Side-chain replacements in a minibinder against a putative metallo-beta-lactamase domain protein

The target was a putative metallo-beta-lactamase domain protein from Eurotiales, and the sequence used may represent a single domain of it. All structures and binding effects described here were computed, and none were measured.

Target sequence: MPLETYFHIASETGLSSVTSLIIGTKEAVLFDPPFLIPDANDTVTWIKKTLMADHTLKAVFVTHHHPDHFFSANPILEAFPEASFFAAPYVLAGINREYDDKVNYWPSIFGRENIPLQPRKDPFEYTFFVLDGNPESPVHLLGPVQGDSVDHTIFWLPKERTLICGDTVYRPSPPDD

Starting design, a minibinder of 64 residues: GKVIFAGRILELELISEEIDPDGNQVYRARLRDEDGRIVGRLTLIIRPDGTVRLIVSRDLRLRR

Predicted starting complex, target first:
Amino acid sequence: MPLETYFHIASETGLSSVTSLIIGTKEAVLFDPPFLIPDANDTVTWIKKTLMADHTLKAVFVTHHHPDHFFSANPILEAFPEASFFAAPYVLAGINREYDDKVNYWPSIFGRENIPLQPRKDPFEYTFFVLDGNPESPVHLLGPVQGDSVDHTIFWLPKERTLICGDTVYRPSPPDD
Amino acid sequence: GKVIFAGRILELELISEEIDPDGNQVYRARLRDEDGRIVGRLTLIIRPDGTVRLIVSRDLRLRR
Repeated sequence: MPLETYFHIASETGLSSVTSLIIGTKEAVLFDPPFLIPDANDTVTWIKKTLMADHTLKAVFVTHHHPDHFFSANPILEAFPEASFFAAPYVLAGINREYDDKVNYWPSIFGRENIPLQPRKDPFEYTFFVLDGNPESPVHLLGPVQGDSVDHTIFWLPKERTLICGDTVYRPSPPDD
Repeated sequence: GKVIFAGRILELELISEEIDPDGNQVYRARLRDEDGRIVGRLTLIIRPDGTVRLIVSRDLRLRR
């Protein structure tokens, strides 16, 4: 049974970022929470409309440490407390290194109420996973791949032929080796 | 299939998948917009040690 992929696009103020949701027969995972709290609240509503009541949101993953792909994860994690927030060690390093500066900078532009204060973050140490009920639909966690001047995790679903790749093509890539 | 990047969603048309002589898993795809127009190409290389190379043609300057 292939995984189904759904998308939610944030407001223009939230930089029109794309949050992705993949849904199997029992479990779902979300990729790249939005930048601003109002967009995260809309995302929670969207997930609740899209998931059947007997599905579990298992995890939230992040491709890279730019704020429009993780910053307002907490409203989602509070609404779905069973979900874990995962990022690769190199993505977490970027988040941890830059979080306080970004949390202090962005409220001056977008307002304090739209910027979260405290993300929860867990590293992952595996290179693929399968969701319960979908043993033939692996999700590969590939990286680091440099894009938009930062290292990315990209997510490859070979059965679904779907790639979730963050901003790996937003700005010029490093020269090929 | 689909590629999701830079706030955009493109159709991924897989052209080939193969294992090259060095053991790398290589995927090659065309990327199409919603009108079916080819807007780029993508090569994904997964090496045996798990490291990855992503090569994308520059027709994909669709991000802001």

The binder's first strand paired with a target strand, its Lys2 and Ile4 forming backbone hydrogen bonds along target Arg161, Leu163 and Cys165. The side chain of Ile4 lay among target Phe7, Val18 and Ile164, while binder Phe5 rested on target Cys165 and Val169. Further across the binder, Tyr27, Leu42, Leu44, Ile46, Val52 and Leu54 covered a nonpolar surface formed by target Leu142, Val145, Trp156 and Leu163. This design served as the first lead.

Round 1. Changing leucine 44 to glutamate, in the binder's fourth strand, was predicted to be very harmful. Leu44 had rested against target Leu142 and Trp156, whereas the variant could not be placed reliably on the target. A carboxylate probably paid heavily for shedding water beside these nonpolar side chains. The starting design remained the current lead.

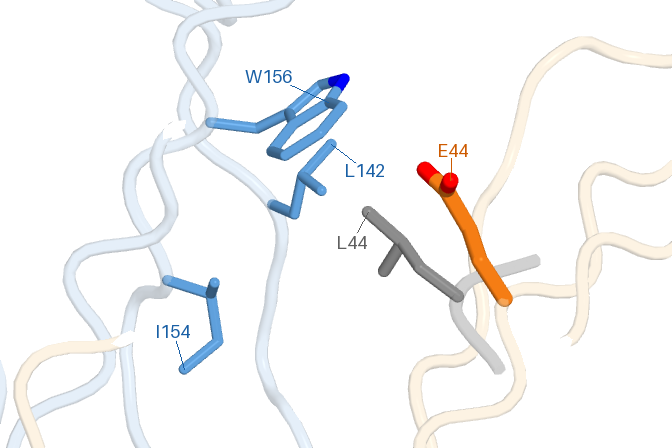
Leucine 44 to glutamate, with the old side chain in gray, the new one in orange, and target Leu142, Ile154 and Trp156 in blue. These views use one predicted model apiece and draw its polar contacts as dashes; the text counts only contacts that most of the models share.

Round 2. Phenylalanine 5 to tyrosine and isoleucine 46 to valine together ranked lower than the current lead and were dropped. Phe5 in the first strand had touched target Cys165 and Val169, and Ile46 in the fourth had touched target Leu142. No dependable arrangement emerged for the variant, so the loss could not be assigned to the added hydroxyl or the shortened side chain.

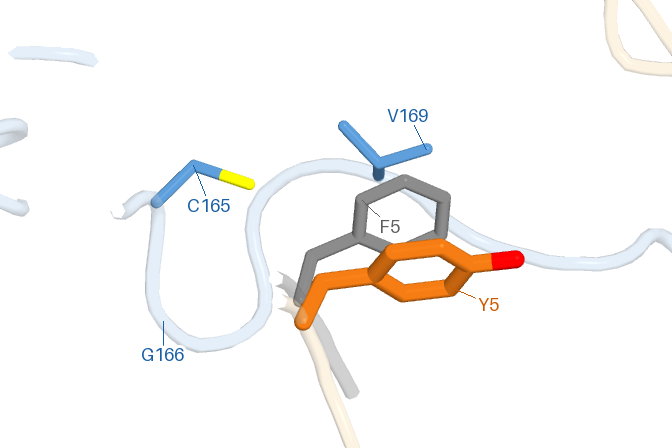
Phenylalanine 5 to tyrosine, beside target Cys165, Gly166 and Val169.

Round 3. The replacement of phenylalanine 5 to glutamine was predicted to be harmless, ranking about level with the current lead. Gln5 gave up target Cys165 but kept Val169 and reached Tyr170, hydrogen bonding to its backbone. Binder Gly7 also gained a backbone bond with target Ser16. The new polar contacts may have offset the lost ring, but without a clear gain the change was not kept.

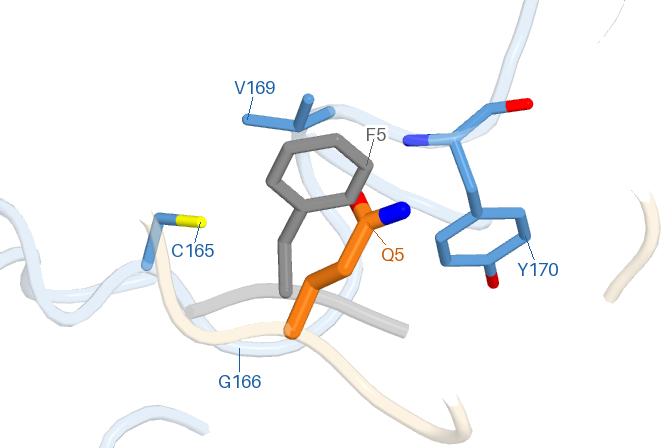
Phenylalanine 5 to glutamine, with target Cys165, Gly166, Val169 and Tyr170.

Round 4. Changing glycine 50 to arginine, in the fifth strand, made the design more likely to bind, by the model. Glycine had only grazed target Gly143, while the long arginine side chain reached target Thr127, plausibly extending the interface. Elsewhere, binder Phe5 traded target Cys165 for Tyr170, and binder Val39 met target Arg171. Binder Arg8 also came near Arg171, bringing like charges together. The Arg50 design became the current lead.

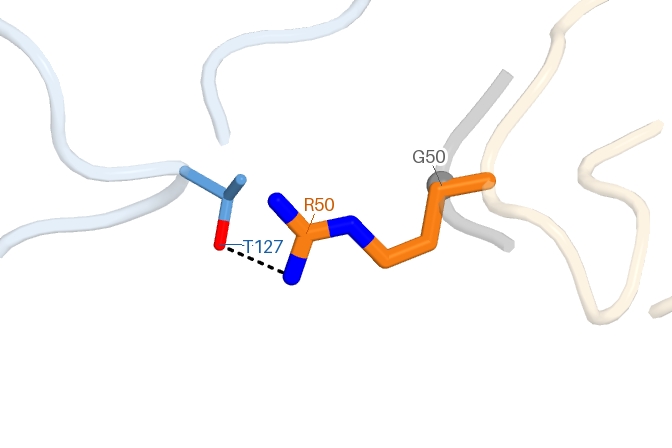
Glycine 50 to arginine, next to target Thr127.

Round 5. Phenylalanine 5 to glutamine, combined with arginine 8 to alanine, was expected to hurt. Gln5 again bonded to the backbone of target Tyr170, and Ala8, in the second strand, still touched target Arg171 without the like charge. However, binder Lys2, Val3 and Val39 lost contacts with target Thr162, Leu163 and Arg171, respectively. Those losses may have outweighed any relief of repulsion, and neither replacement was carried forward.

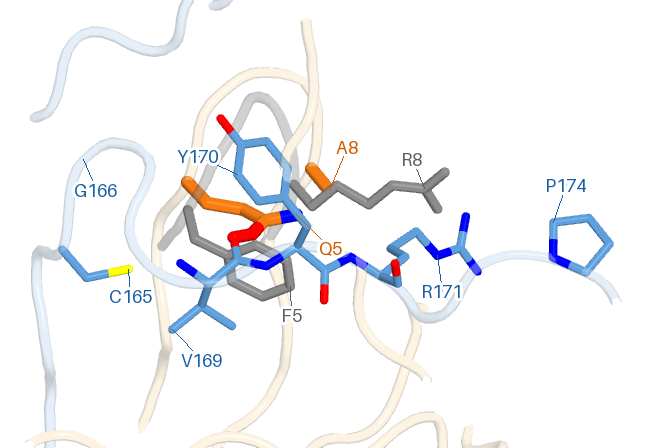
Phenylalanine 5 to glutamine and arginine 8 to alanine, near target Val169, Tyr170 and Arg171.

Round 6. With leucine 54 to tyrosine, the design ranked far lower and was discarded. Leu54, in the fifth strand, had made only glancing contact with target Ile154, Leu163, Thr168 and Val169, and the variant had no trustworthy placement. Light contact need not mean spare room: a rigid ring with a polar tip may have been a poor fit for this largely nonpolar space.

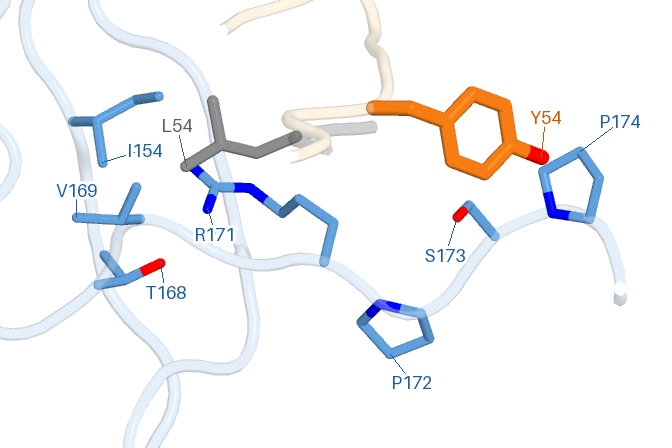
Leucine 54 to tyrosine, with target residues including Ile154, Thr168 and Val169.

Round 7. Changing phenylalanine 5 to isoleucine was predicted to stabilize the complex. Where the ring had met target Val169 and Tyr170, Ile5 lay against Cys165 and Thr168. The binder shifted, bringing its Leu54, Val56 and Ser57 against target Thr168, Tyr170 and Ser173, respectively. Binder Arg8 was no longer close to target Arg171, although binder Val39 and Leu60 also lost contacts. The compact, branched side chain may have allowed better overall seating. Ile5 joined Arg50 in the current lead.

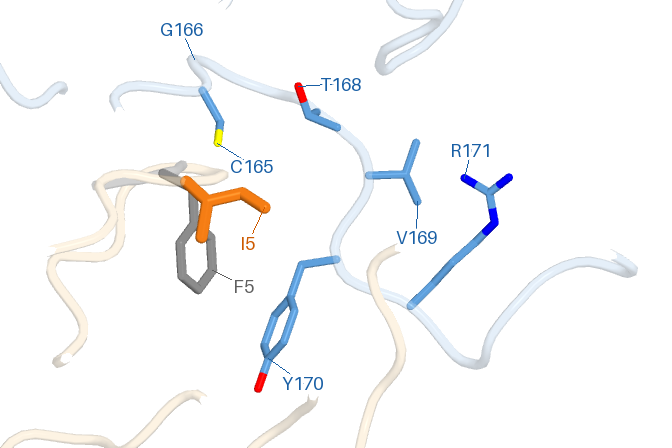
Phenylalanine 5 to isoleucine, among target Cys165, Thr168, Val169 and Tyr170.

Round 8. Isoleucine 5 to leucine and leucine 12 to tyrosine left the design much less likely to bind, by the model. Leu5 retained target Cys165 and Thr168. In the second strand, Tyr12 leaned on target Arg161, which Leu12 had only brushed along with Trp156 and Leu163. Meanwhile, binder Leu14 lost Arg161, and binder Lys2 and Val3 lost contacts with target Thr162 and Leu163. The larger ring may have disturbed its neighbors, but the two replacements were not tested separately. Both were dropped.

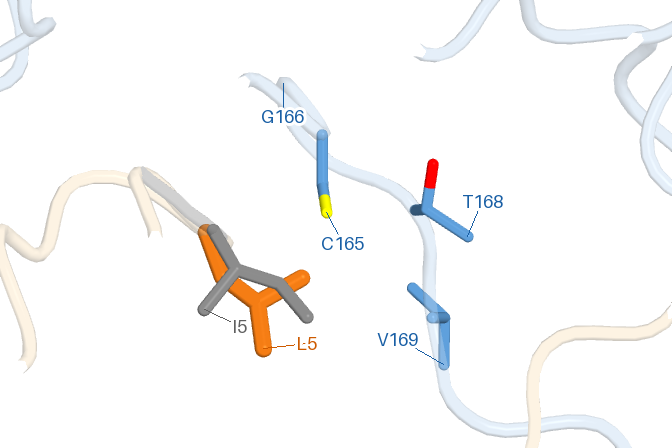
Isoleucine 5 to leucine, beside target Cys165, Gly166, Thr168 and Val169.

Round 9. Isoleucine 55 to alanine was expected neither to help nor to hurt. This fifth-strand isoleucine had no persistent contact with the target, and alanine merely skimmed target Arg171. Binder Ser57 lost target Ser173 at little apparent cost. Adjacent side chains in a strand generally point opposite ways, which may explain why this position seemed less involved than Leu54. The current lead kept Ile55.

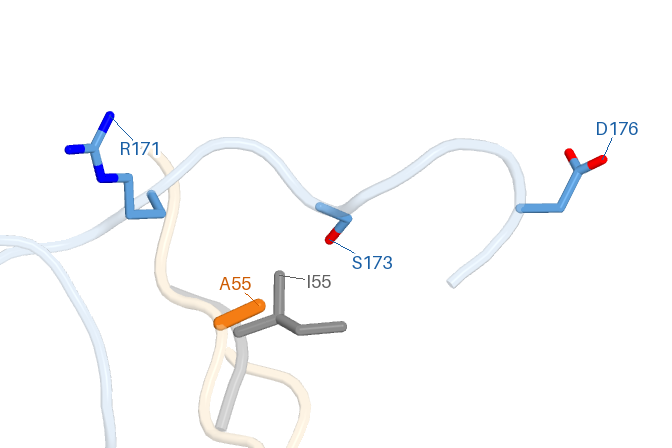
Isoleucine 55 to alanine, with target Arg171, Ser173 and Asp176.

Round 10. Changing valine 39 to serine, in the fourth strand, was predicted to destabilize the complex greatly. Val39 had used its backbone to hydrogen bond with target Tyr170, whereas Ser39 bonded to target Arg171. The binder moved, and although its Val56 and Leu60 gained contacts, its first strand lost several, including the backbone bond between Ile4 and target Cys165. Serine favors strands less than valine does and may have supported the sheet less well. Valine stayed.

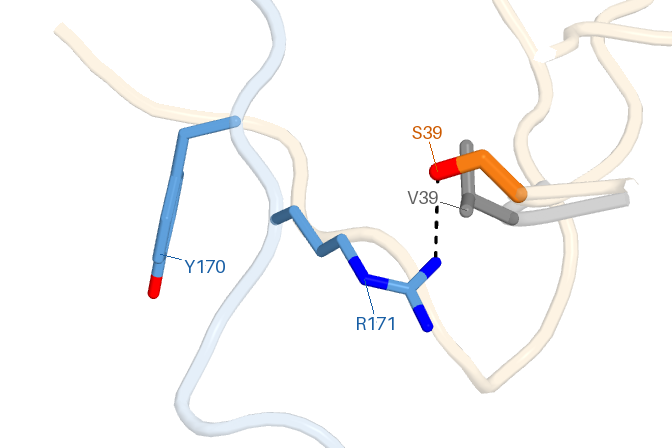
Valine 39 to serine, near target Tyr170 and Arg171.

Round 11. Arginine 8 to aspartate and leucine 14 to isoleucine, both in the second strand, ranked higher than the current lead. Arg8 had only brushed target Tyr170, but Asp8 formed a salt bridge with target Arg171. Ile14 touched target Arg161, as leucine had. The binder shifted, and its Ile5 exchanged target Thr168 for Val169, Tyr170 and Arg171, while its Leu54 and Val56 released Thr168 and Tyr170. Charge pairing was a plausible source of the gain, though neither replacement was isolated. Both entered the current lead.

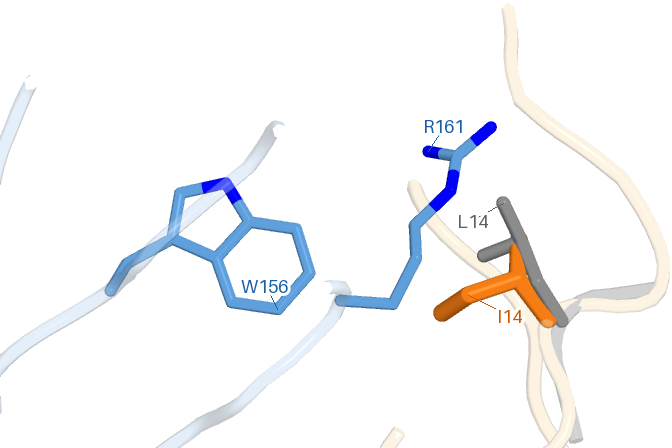
Leucine 14 to isoleucine, beside target Trp156 and Arg161.

Round 12. The ranking was essentially unchanged by aspartate 59 to glutamate. Asp59 sat in a binder loop at the fringe of target Pro172, and Glu59 made similarly faint contact with target Arg171 and Pro172. The longer side chain preserved the charge without forming a salt bridge, which probably explained the neutral result. It was not adopted.

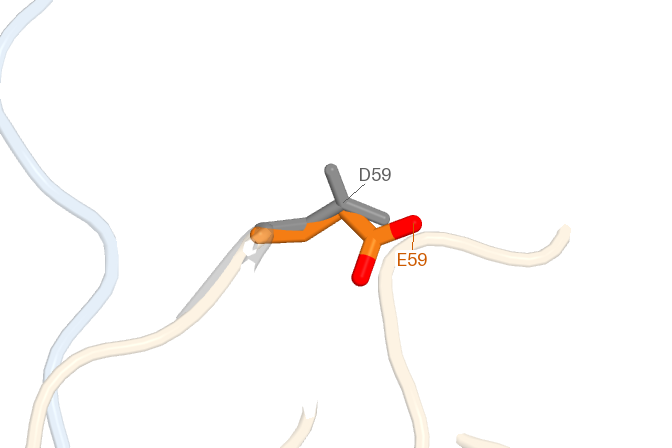
Aspartate 59 to glutamate, with no target residue near enough to be drawn.

Round 13. Leucine 54 to aspartate was predicted to be harmful. In the current lead, Leu54 nestled against target Val145 and Ile154, whereas Asp54 held no lasting contact. Binder Val56 also lost target Val169, although binder Arg63 gained target Tyr170. A short, charged side chain seemed ill suited to this nonpolar patch. Taken with the tyrosine result, this suggested a preference for a medium-sized aliphatic residue, and leucine was retained.

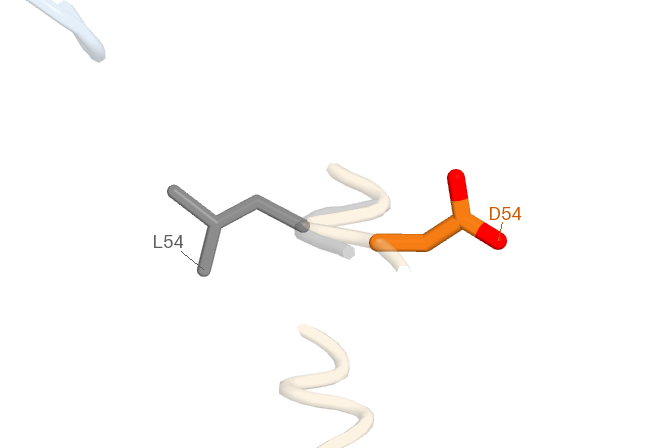
Leucine 54 to aspartate, with the old binder overlaid on the new pose and no target residue close enough to show.

Round 14. Isoleucine 4 to tryptophan with leucine 12 to phenylalanine made binding less likely, by the model. Trp4 kept the contacts and backbone bonds of Ile4 and added target Thr5, Tyr6 and Ser20. Phe12 kept target Trp156 and added Leu163. Yet binder Lys2 lost target Phe7 and its backbone bond with Arg161, and binder Ile9 parted from target Ile9. The larger rings may have gained contacts at their neighbors' expense, though their separate effects were unknown. The current lead stood.

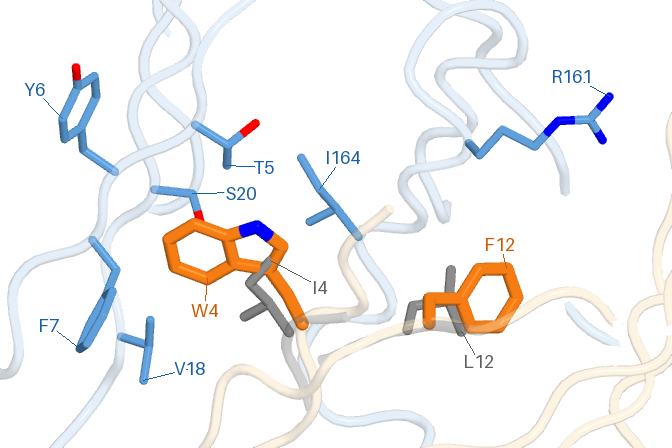
Isoleucine 4 to tryptophan and leucine 12 to phenylalanine, with target Thr5, Tyr6, Phe7, Val18, Ser20, Arg161 and Ile164.

Round 15. Together, isoleucine 4 to lysine and aspartate 8 to valine were expected to hurt severely. Lys4 kept neither the nonpolar contacts with target Phe7, Val18 and Ile164 nor the backbone bonds with Leu163 and Cys165. Val8 could not form the salt bridge to target Arg171. The binder shifted, and its Ile5 and Ala6 lost contacts too. Placing a charge in a nonpolar site and removing a paired charge could both have contributed. Neither change was kept.

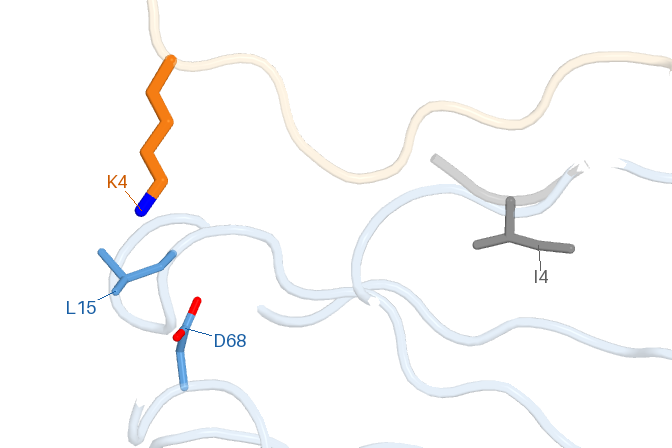
Isoleucine 4 to lysine, with the old binder overlaid on the new pose and target Leu15 and Asp68 drawn.

Round 16. Lysine 2 to tyrosine ranked about the same as the current lead. Like lysine, Tyr2 lay against target Phe7 and used its backbone to bond with target Arg161, Thr162 and Leu163. Elsewhere, binder Leu10 gained target Arg171 as binder Leu60 lost it, and binder Arg50 gained a bond to the backbone of target Thr127. Position 2 appeared to work mainly through its backbone, and lysine stayed.

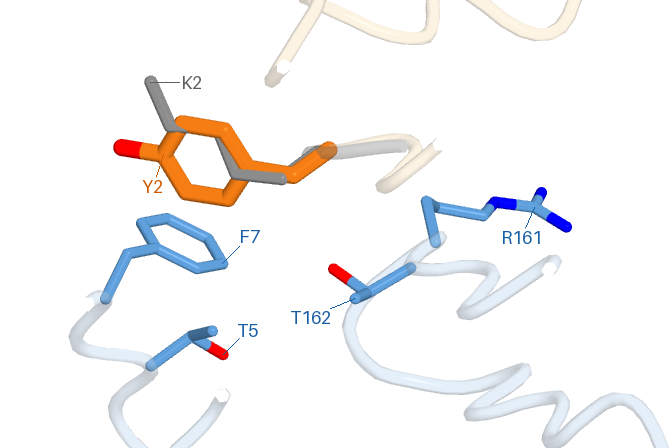
Lysine 2 to tyrosine, beside target Thr5, Phe7, Arg161 and Thr162.

The best design overall was the lead from round 11, which ranked far higher than the start and had a confidently predicted interface. It carried phenylalanine 5 to isoleucine, arginine 8 to aspartate, leucine 14 to isoleucine and glycine 50 to arginine.

Final design: GKVIIAGDILELEIISEEIDPDGNQVYRARLRDEDGRIVGRLTLIIRPDRTVRLIVSRDLRLRR

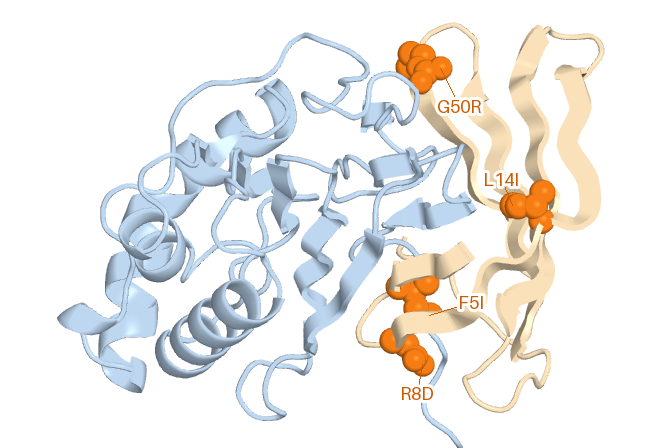
The whole final complex, with the target in pale blue, the binder in pale orange and the side chains that differ from the start as orange spheres.

Against this target, the predictions favored a binder whose first strand stayed paired with the stretch from target Arg161 to Cys165. Binder position 2 accepted lysine or tyrosine, isoleucine at position 4 suited target Phe7, Val18 and Ile164, and isoleucine did best at position 5. Leucines at binder positions 44 and 54 suited the nonpolar surface around target Val145, Ile154, Trp156 and Leu163, and valine was preferred to serine at 39. Around this core, the predictions favored binder Arg50 reaching target Thr127 and His140, and binder Asp8, introduced alongside Ile14, facing target Arg171. The changes tried at positions 55 and 59 mattered little. The predictions disfavored charges at the nonpolar positions, tyrosine at 54, and combinations that added bulky rings at 4 or 12 while losing hydrogen bonds along the first strand.